The target is a bacterial SEL1-like repeat protein.

Target sequence: MRTSIVVISCVLLSANAALAQDCKDGLAAYATEDYPKAVTIFQPLAAKGDDCAQYQLGEMYMQGKGVPQDKARALELFKKAAAQGNQKAKLMAGFLERK

Starting nanobody, numbered sequentially along the chain: EVQLVESGGGQVETGGSLRLSCQASGSPISLYDTAWFRQRPGKEREFVATIDSKTGSATYGSSVKGRFTISRDNAKSTVYLQMNSLKPEDTAVYYCYAQGPDYDSWGQGTQVTVSS

A model of the two together, with the target as the first chain:
């Protein structure tokens, strides 16, 4: 039974990998201006520490795309991505802090 | 303290190209992460491209990636933005931006107008 649970968990992880999108999937939704879809993709990735998703979600909060505009939340996300070496996020965090 | 002056703006037709220059004085451009921002009519300033002061690595906003190239010539203290395959949506005032540890600096901007 534990072996079956582990196999089910591995299968669920594989199925969840098909459901667990990456940053490029969110960018594709963003490119077609499907901002609600982009947000639903970026939010869980950003929460798990994906720096690409943290940057992109930060941009969406800064511009009010798919979410109400919130520059403070944008800055928080940019700082998290910058701490991981995300170059765009480093620039944008500095930009927002000096505005 | 670095001062920035943009040049190279103008009017161009859809599909055309322009090269913007940003000349730095008062301090070497190599001390700064530099970027281009733009402000489209009725919009807030938005990120276009940045080049890292130390590595020279460049990154781009998603709407310009593949069409625009940022580069730098440290000997001339100049940052460039090569803009290809221009679209009416690229019409904006383009600003050079330099980010240092203690302050940032902006150029006064150069107008780019892309006619249909």
């Amino acid at each position: 039974m534990r072996t079956s649970i582990v196999v089910i968990s591995c299968v669920l992880l594989s199925a969840n990998a098909a459901l667990a999108q990456d940053c490029k999937d969110g960018l594709a939704a963003y490119a077609t201006e499907d901002y609600p879809k982009a947000v639903t993709i970026f939010q869980p990735l950003a929460a798990k520490g994906d720096d690409c998703a943290q940057y992109q979600l930060g941009e969406m909060y800064m511009q009010g795309k798919g979410v109400p505009q919130d520059k403070a939340r944008a800055l928080e996300l940019f700082k998290k991505a910058a701490a991981q070496g995300n170059q765009k996020a480093k620039l944008m965090a500095g930009f927002l802090e000096r505005k | 303290e670095v001062q920035l002056v943009e040049s190279g703006g103008g009017q161009v037709e859809t599909g055309g190209s322009l090269r913007l220059s940003c000349q730095a004085s008062g301090s070497p451009i190599s001390l700064y992460d530099t970027a281009w921002f733009r402000q489209r009519p009725g919009k807030e300033r938005e990120f276009v491209a940045t080049i890292d002061s130390k590595t020279g690595s460049a990154t781009y906003g998603s709407s310009v990636k593949g069409r625009f190239t940022i580069s730098r010539d440290n000997a001339k203290s100049t940052v460039y933005l090569q803009m290809n395959s221009l679209k009416p949506e690229d019409t904006a005032v383009y600003y050079c931006y330099a980010q240092g540890p203690d302050y940032d600096s902006w150029g006064q901007g150069t107008q780019v107008t892309v006619s249909s």

All structures and binding changes described here come from computation, not from measurement.

Where does the Y97K design land relative to the starting sequence? Far below it in predicted binding. The binder's Y97, in CDR3, rests against the target's L91, and with lysine there the model cannot place the binder reliably. A charged tip is probably a poor substitute for an aromatic ring beside a leucine.

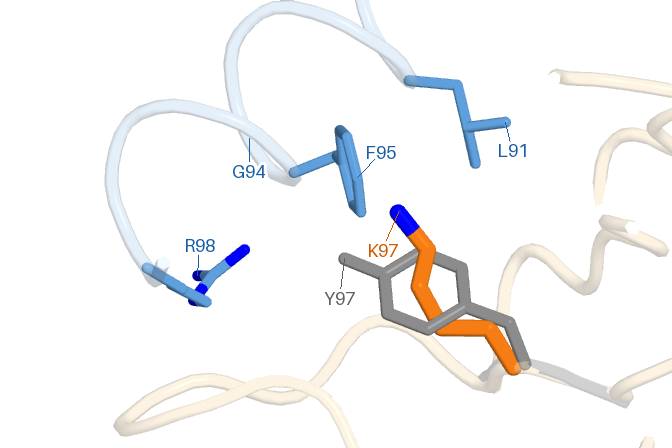
Y97K is laid onto the earlier design's pose near target L91, G94, F95 and R98, with the old side chain gray, the new one orange and target residues blue. In every panel, a dashed line is a polar contact in that particular model; only those that persist from model to model count as bonds in the text.

Does T59I reduce how well the binder holds onto the target? Yes, the predicted hold is reduced. T59, in CDR2, lies against the target's Q87 and K88, while isoleucine reaches only K88. The binder's T50 also loses touch with Q87, and backbone hydrogen bonds from binder S57 to Q87 and from binder P101 to target R98 disappear. A purely hydrophobic side chain seems ill suited to this polar spot.

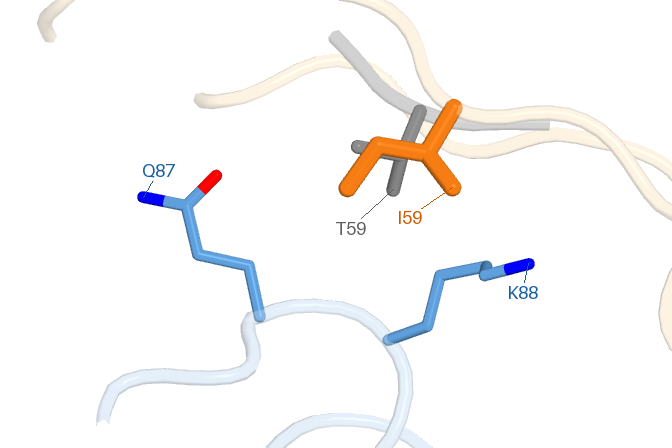
T59I is shown with target Q87 and K88.

Is A35P a gain-of-affinity substitution? No, it greatly reduces predicted affinity. The small A35 of CDR1 nestles against the target's L91, and the proline design has no dependable binding position. Proline restricts the backbone and lacks an amide hydrogen, so it may distort the strand that presents this surface.

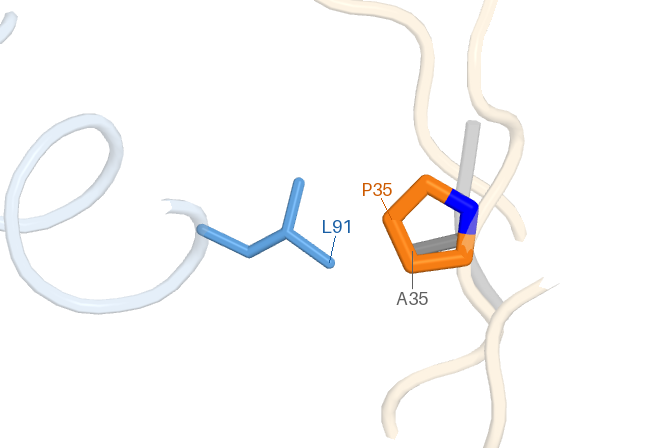
A35P is shown with target L91.

If the T50E design were made, would it lose grip on the target? No, its grip is expected to stay about the same, and the parent sequence is kept. Like threonine, glutamate at this CDR2 position leans on the target's Q87 and L91. It adds a hydrogen bond to Q87 while the binder's S57 loses one to the same residue, which may make it an even trade.

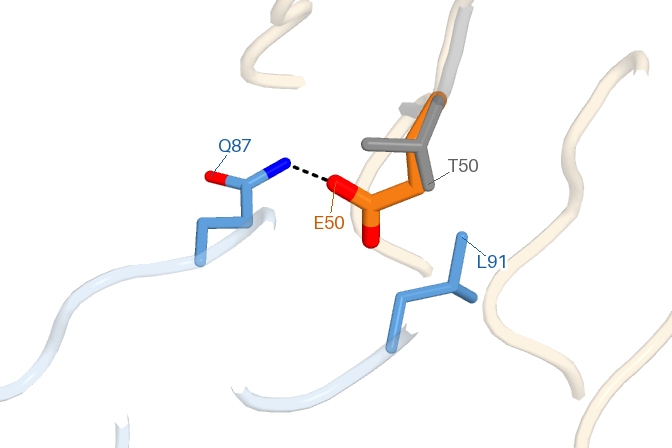
T50E is shown with target Q87 and L91.

Is the effect of S53G on affinity enhancing, neutral or detrimental? Enhancing, by prediction, and this design becomes the parent sequence. Neither serine nor glycine at this CDR2 position keeps steady contact with the target, so the contacts do not explain the gain. Glycine may let the loop bend more comfortably.

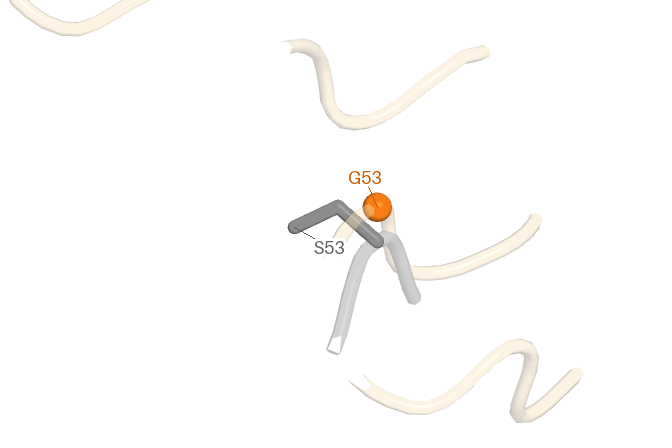
S53G is shown with no target residue close enough to draw.

Does A58E weaken binding? Yes, the model weakens it greatly. A58, in CDR2, only grazes the target's Q87. Glutamate finds no lasting partner, and the neighboring binder residue T59 loses its contact with Q87. The larger, charged side chain may disturb this stretch, though the visible loss is small for so large a drop.

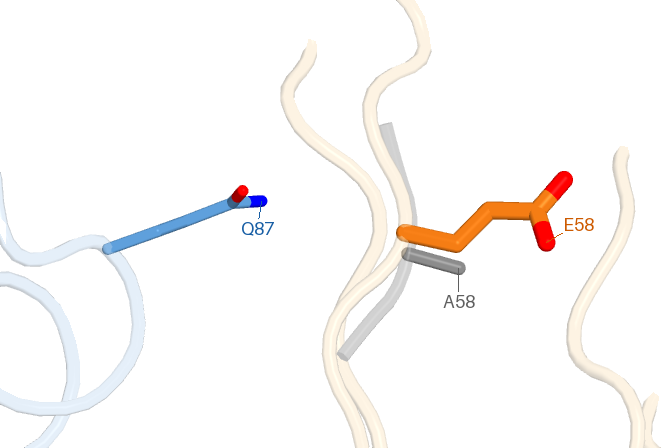
A58E is shown with target Q87.

How does the S57I design compare with the parent sequence? Its predicted binding is weaker. S57, in CDR2, hydrogen-bonds to the target's Q87 through both its backbone and its side chain. Isoleucine keeps the backbone bond but has no hydroxyl to offer, which probably accounts for the loss.

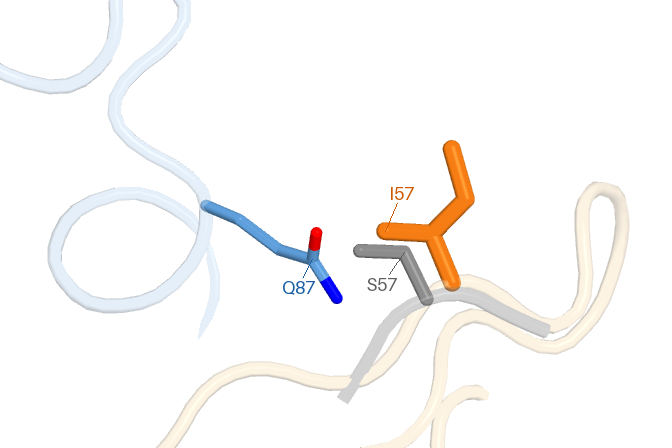
S57I is shown with target Q87.

Does D102E lessen the binder's hold on the target? No, the computed hold is essentially unaffected, and the change is not carried forward. Aspartate and glutamate at this CDR3 position both just brush the target's R98. The charge is the same, and the extra length brings no new interaction.

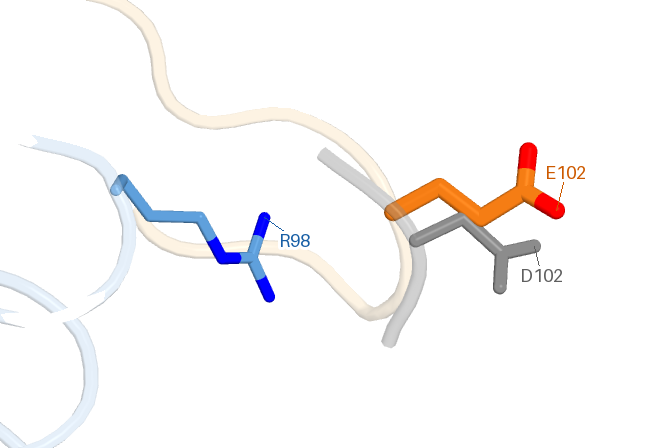
D102E is shown with target R98.

Are P101G and D104G together a gain for affinity? No, predicted affinity falls sharply. In the parent's CDR3, the backbone of P101 hydrogen-bonds to the target's R98, and D104 lies against that arginine. With both changed, no trustworthy arrangement of the complex emerges. The glycines may leave the loop too flexible, but neither change can be blamed alone.

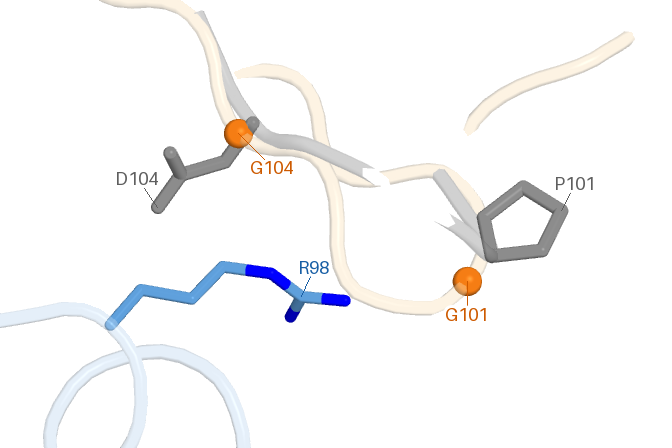
P101G and D104G are laid onto the earlier design's pose beside target R98.

Would a design with D33I and G100S lose grip on the target? Yes, its modelled grip loosens greatly. D33, in CDR1, forms a salt bridge with the target's K90, whereas isoleucine merely skims target L91. In CDR3, S100 keeps glycine's backbone hydrogen bond to target R98, while the binder's framework F47 loses contact with target M92. The missing salt bridge is a plausible cause, though this design does not separate the changes.

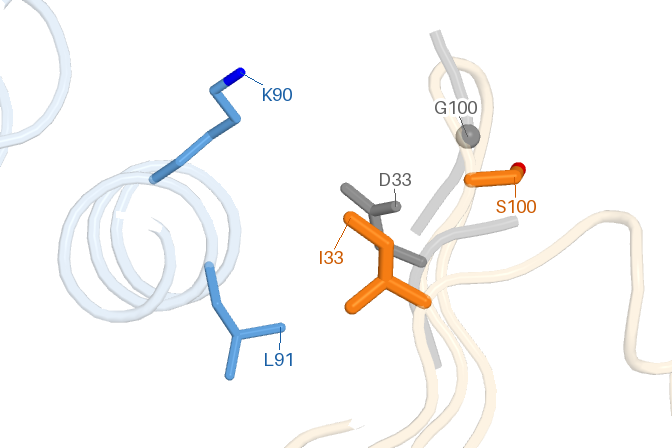
D33I and G100S are shown with target K90 and L91.

How should T50S be classed: enhancing, neutral or detrimental? Strongly detrimental to predicted affinity. Serine hydrogen-bonds to the target's Q87 but gives up threonine's snug fit against Q87 and L91. Hydrogen bonds from binder S57 to Q87 and from binder P101 to target R98 also go. Since glutamate keeps that fit and is tolerated, the position appears to need enough carbon to reach L91.

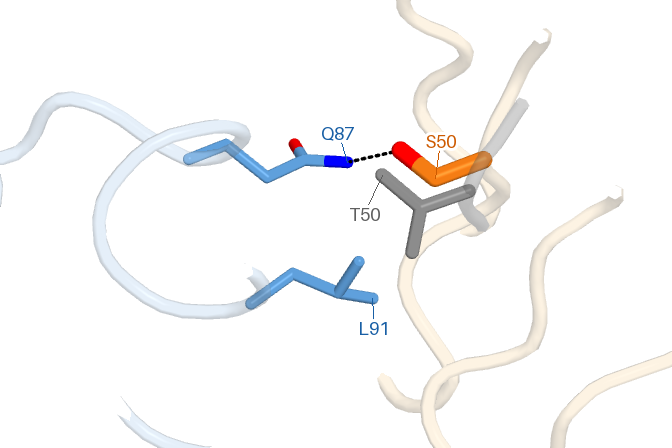
T50S is shown with target Q87 and L91.

Does T59V weaken binding? Yes, by a large margin in the prediction. Valine has nearly threonine's shape and still sits against the target's Q87 and K88. Farther off, the binder's E44 loses a hydrogen bond to target Q69 and a salt bridge with target K71, and binder F47 parts from target M92. As with isoleucine, removing the polar group may shift how the binder sits, although the local contacts do not show why.

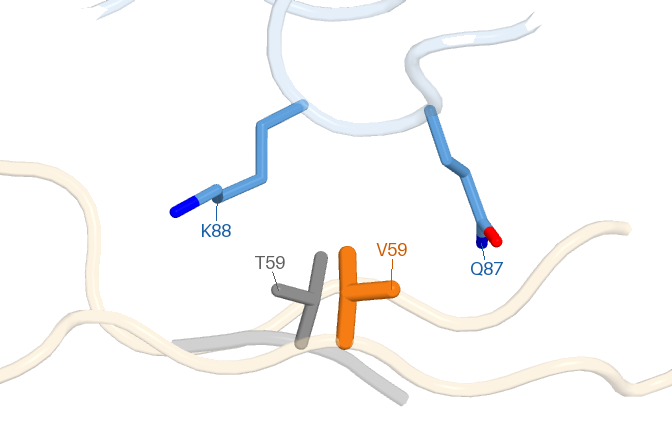
T59V is shown with target Q87 and K88.

Where does Q99L leave the design relative to the parent sequence? Far below it in computed binding. Q99, in CDR3, lies across the target's L91 and G94 and hydrogen-bonds to the backbone of L91. Leucine covers the same residues but cannot make that bond, suggesting that the amide is an important anchor.

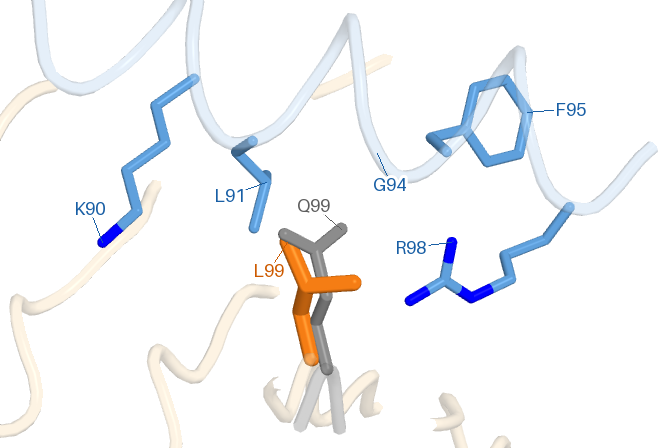
Q99L is shown with target K90, L91, G94, F95 and R98.

Do D52S and Y103W together reduce the hold on the target? No, the predicted hold becomes firmer, and both changes join S53G in the parent sequence. In CDR2, D52 lightly touches the target's Q87 and K90, and serine retains only the touch on Q87. In CDR3, tryptophan is as marginal a neighbor of target R98 as tyrosine is. These contacts neither explain the gain nor show which change deserves the credit.

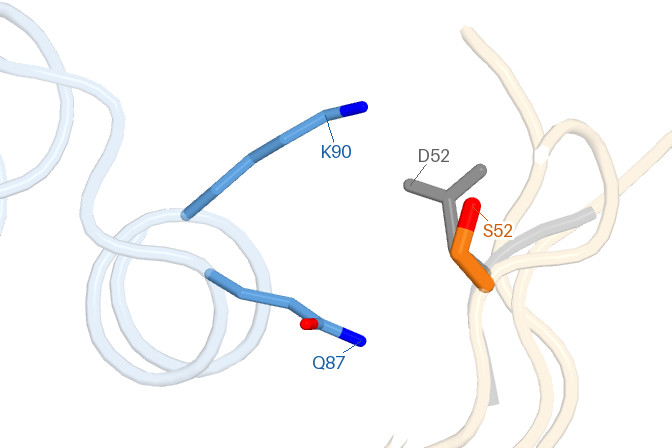
D52S is shown with target Q87 and K90.

Is D104W a gain-of-affinity substitution? No, modelled affinity drops steeply. Tryptophan rests on the target's R98 as aspartate does, but the binder's Q99 picks up contact with R98 and loses its hydrogen bond to the backbone of target L91. The bulky ring may dislodge that anchor, the same one missing in Q99L, and it also removes a negative charge beside the arginine.

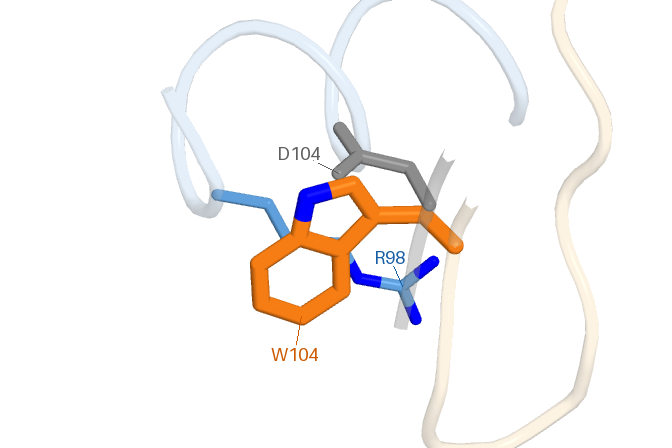
D104W is shown with target R98.

If S57Q and Y97L were made together, would the binder lose grip? Yes, its grip is expected to loosen. Glutamine loses serine's hydrogen bonds to the target's Q87. Y97 lies against target L91 and F95 in this parent, while leucine scarcely reaches L91. The binder's D104 gains a salt bridge with target R98, but binder G100 and P101 lose their backbone bonds to it, and binder Q99 leaves target G94. Either change could be responsible.

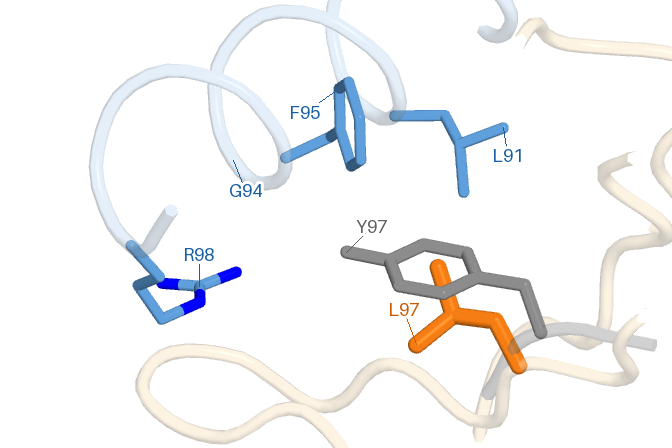
Y97L is shown with target L91, G94, F95 and R98.

Is T59D enhancing, neutral or detrimental? Enhancing for predicted affinity, and it is carried into the parent sequence. Aspartate keeps threonine's contacts with the target's Q87 and K88, and adds a salt bridge with K88 and a hydrogen bond to its backbone. The binder's Q99 also gains contact with target R98. Alongside the isoleucine and valine results, this suggests that position 59 wants a polar group, preferably one that complements the lysine's charge.

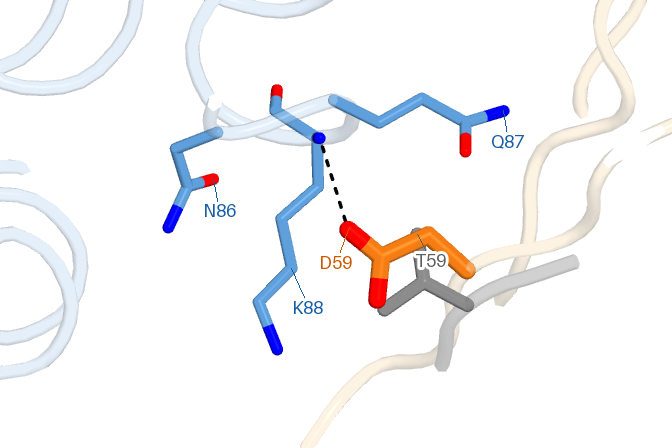
T59D is shown with target N86, Q87 and K88.

Does Y97R weaken binding? Yes, severely, according to the model. Tyrosine's ring lies against the target's L91 and F95, and with arginine the binder has no credible placement. This echoes the lysine result: a positive charge probably fits badly on a hydrophobic patch, particularly with the target's R98 nearby.

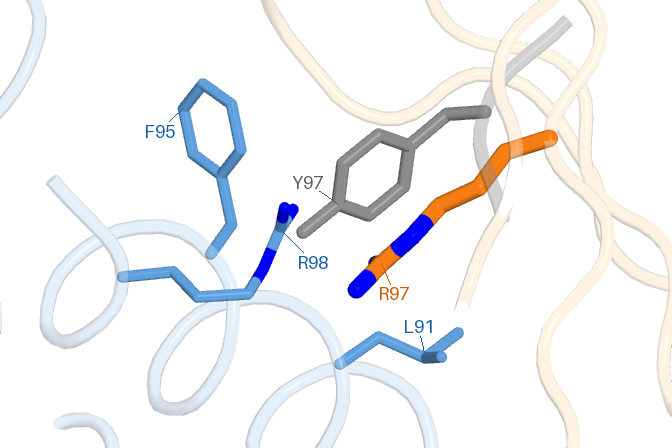
Y97R is shown with target L91, F95 and R98.

Where does the D33N design stand against the parent sequence? Below it in predicted binding. Asparagine is about the size of aspartate but uncharged, and it exchanges the salt bridge with the target's K90 for a faint touch on target L91. Together with the design containing D33I, this points to the charge as what matters here.

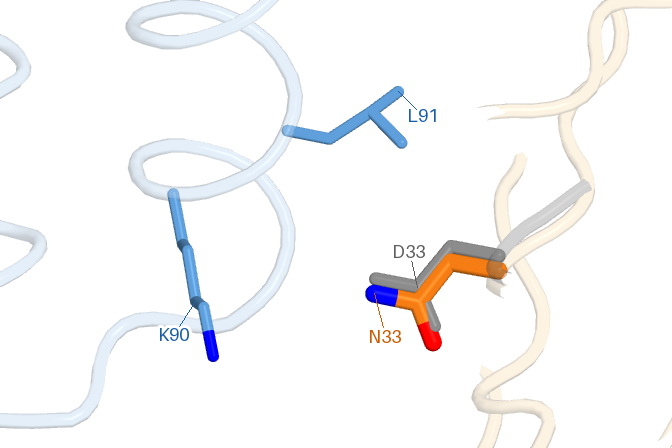
D33N is shown with target K90 and L91.

Which design is best overall? The one carrying D52S, S53G, T59D and Y103W. It is predicted to bind far better than the starting nanobody, and its interface is modelled with confidence.

Final sequence: EVQLVESGGGQVETGGSLRLSCQASGSPISLYDTAWFRQRPGKEREFVATISGKTGSADYGSSVKGRFTISRDNAKSTVYLQMNSLKPEDTAVYYCYAQGPDWDSWGQGTQVTVSS

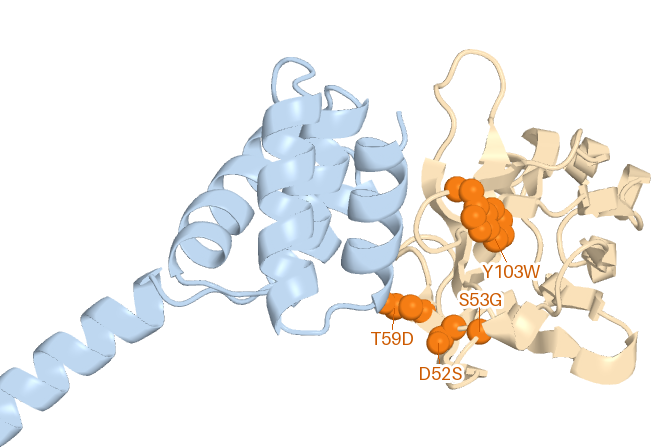
The whole final complex is shown with the target pale blue, the binder pale orange and the side chains that differ from the start as orange spheres.

What, then, does this target want from a binder? The predictions favor close, uncharged cover for the target's helical patch of L91, M92 and F95, supplied by the binder's A35, F37, F47, Y97 and W106. Binder position 97 does best with its aromatic ring, and position 50 with enough side chain to reach L91.

Around that patch, they favor matched polar partners: aspartates at binder positions 33 and 59 for target K90 and K88, serine at 57 for target Q87, and glutamine at 99 for the backbone of target L91. Target R98 is held by the binder's CDR3 backbone at G100, P101 and, in the final design, W103, with D104 alongside. Serine at 52, glycine at 53 and tryptophan at 103 belong to the favored sequence, though the reasons remain uncertain.

The predictions argue against a positive charge at binder position 97, proline at 35, glutamate at 58, serine at 50, tryptophan at 104, and glycines at 101 and 104 together. They also disfavor removing the charge at 33, or putting hydrophobic side chains at 57, 59 or 99, even when the shape is a close match.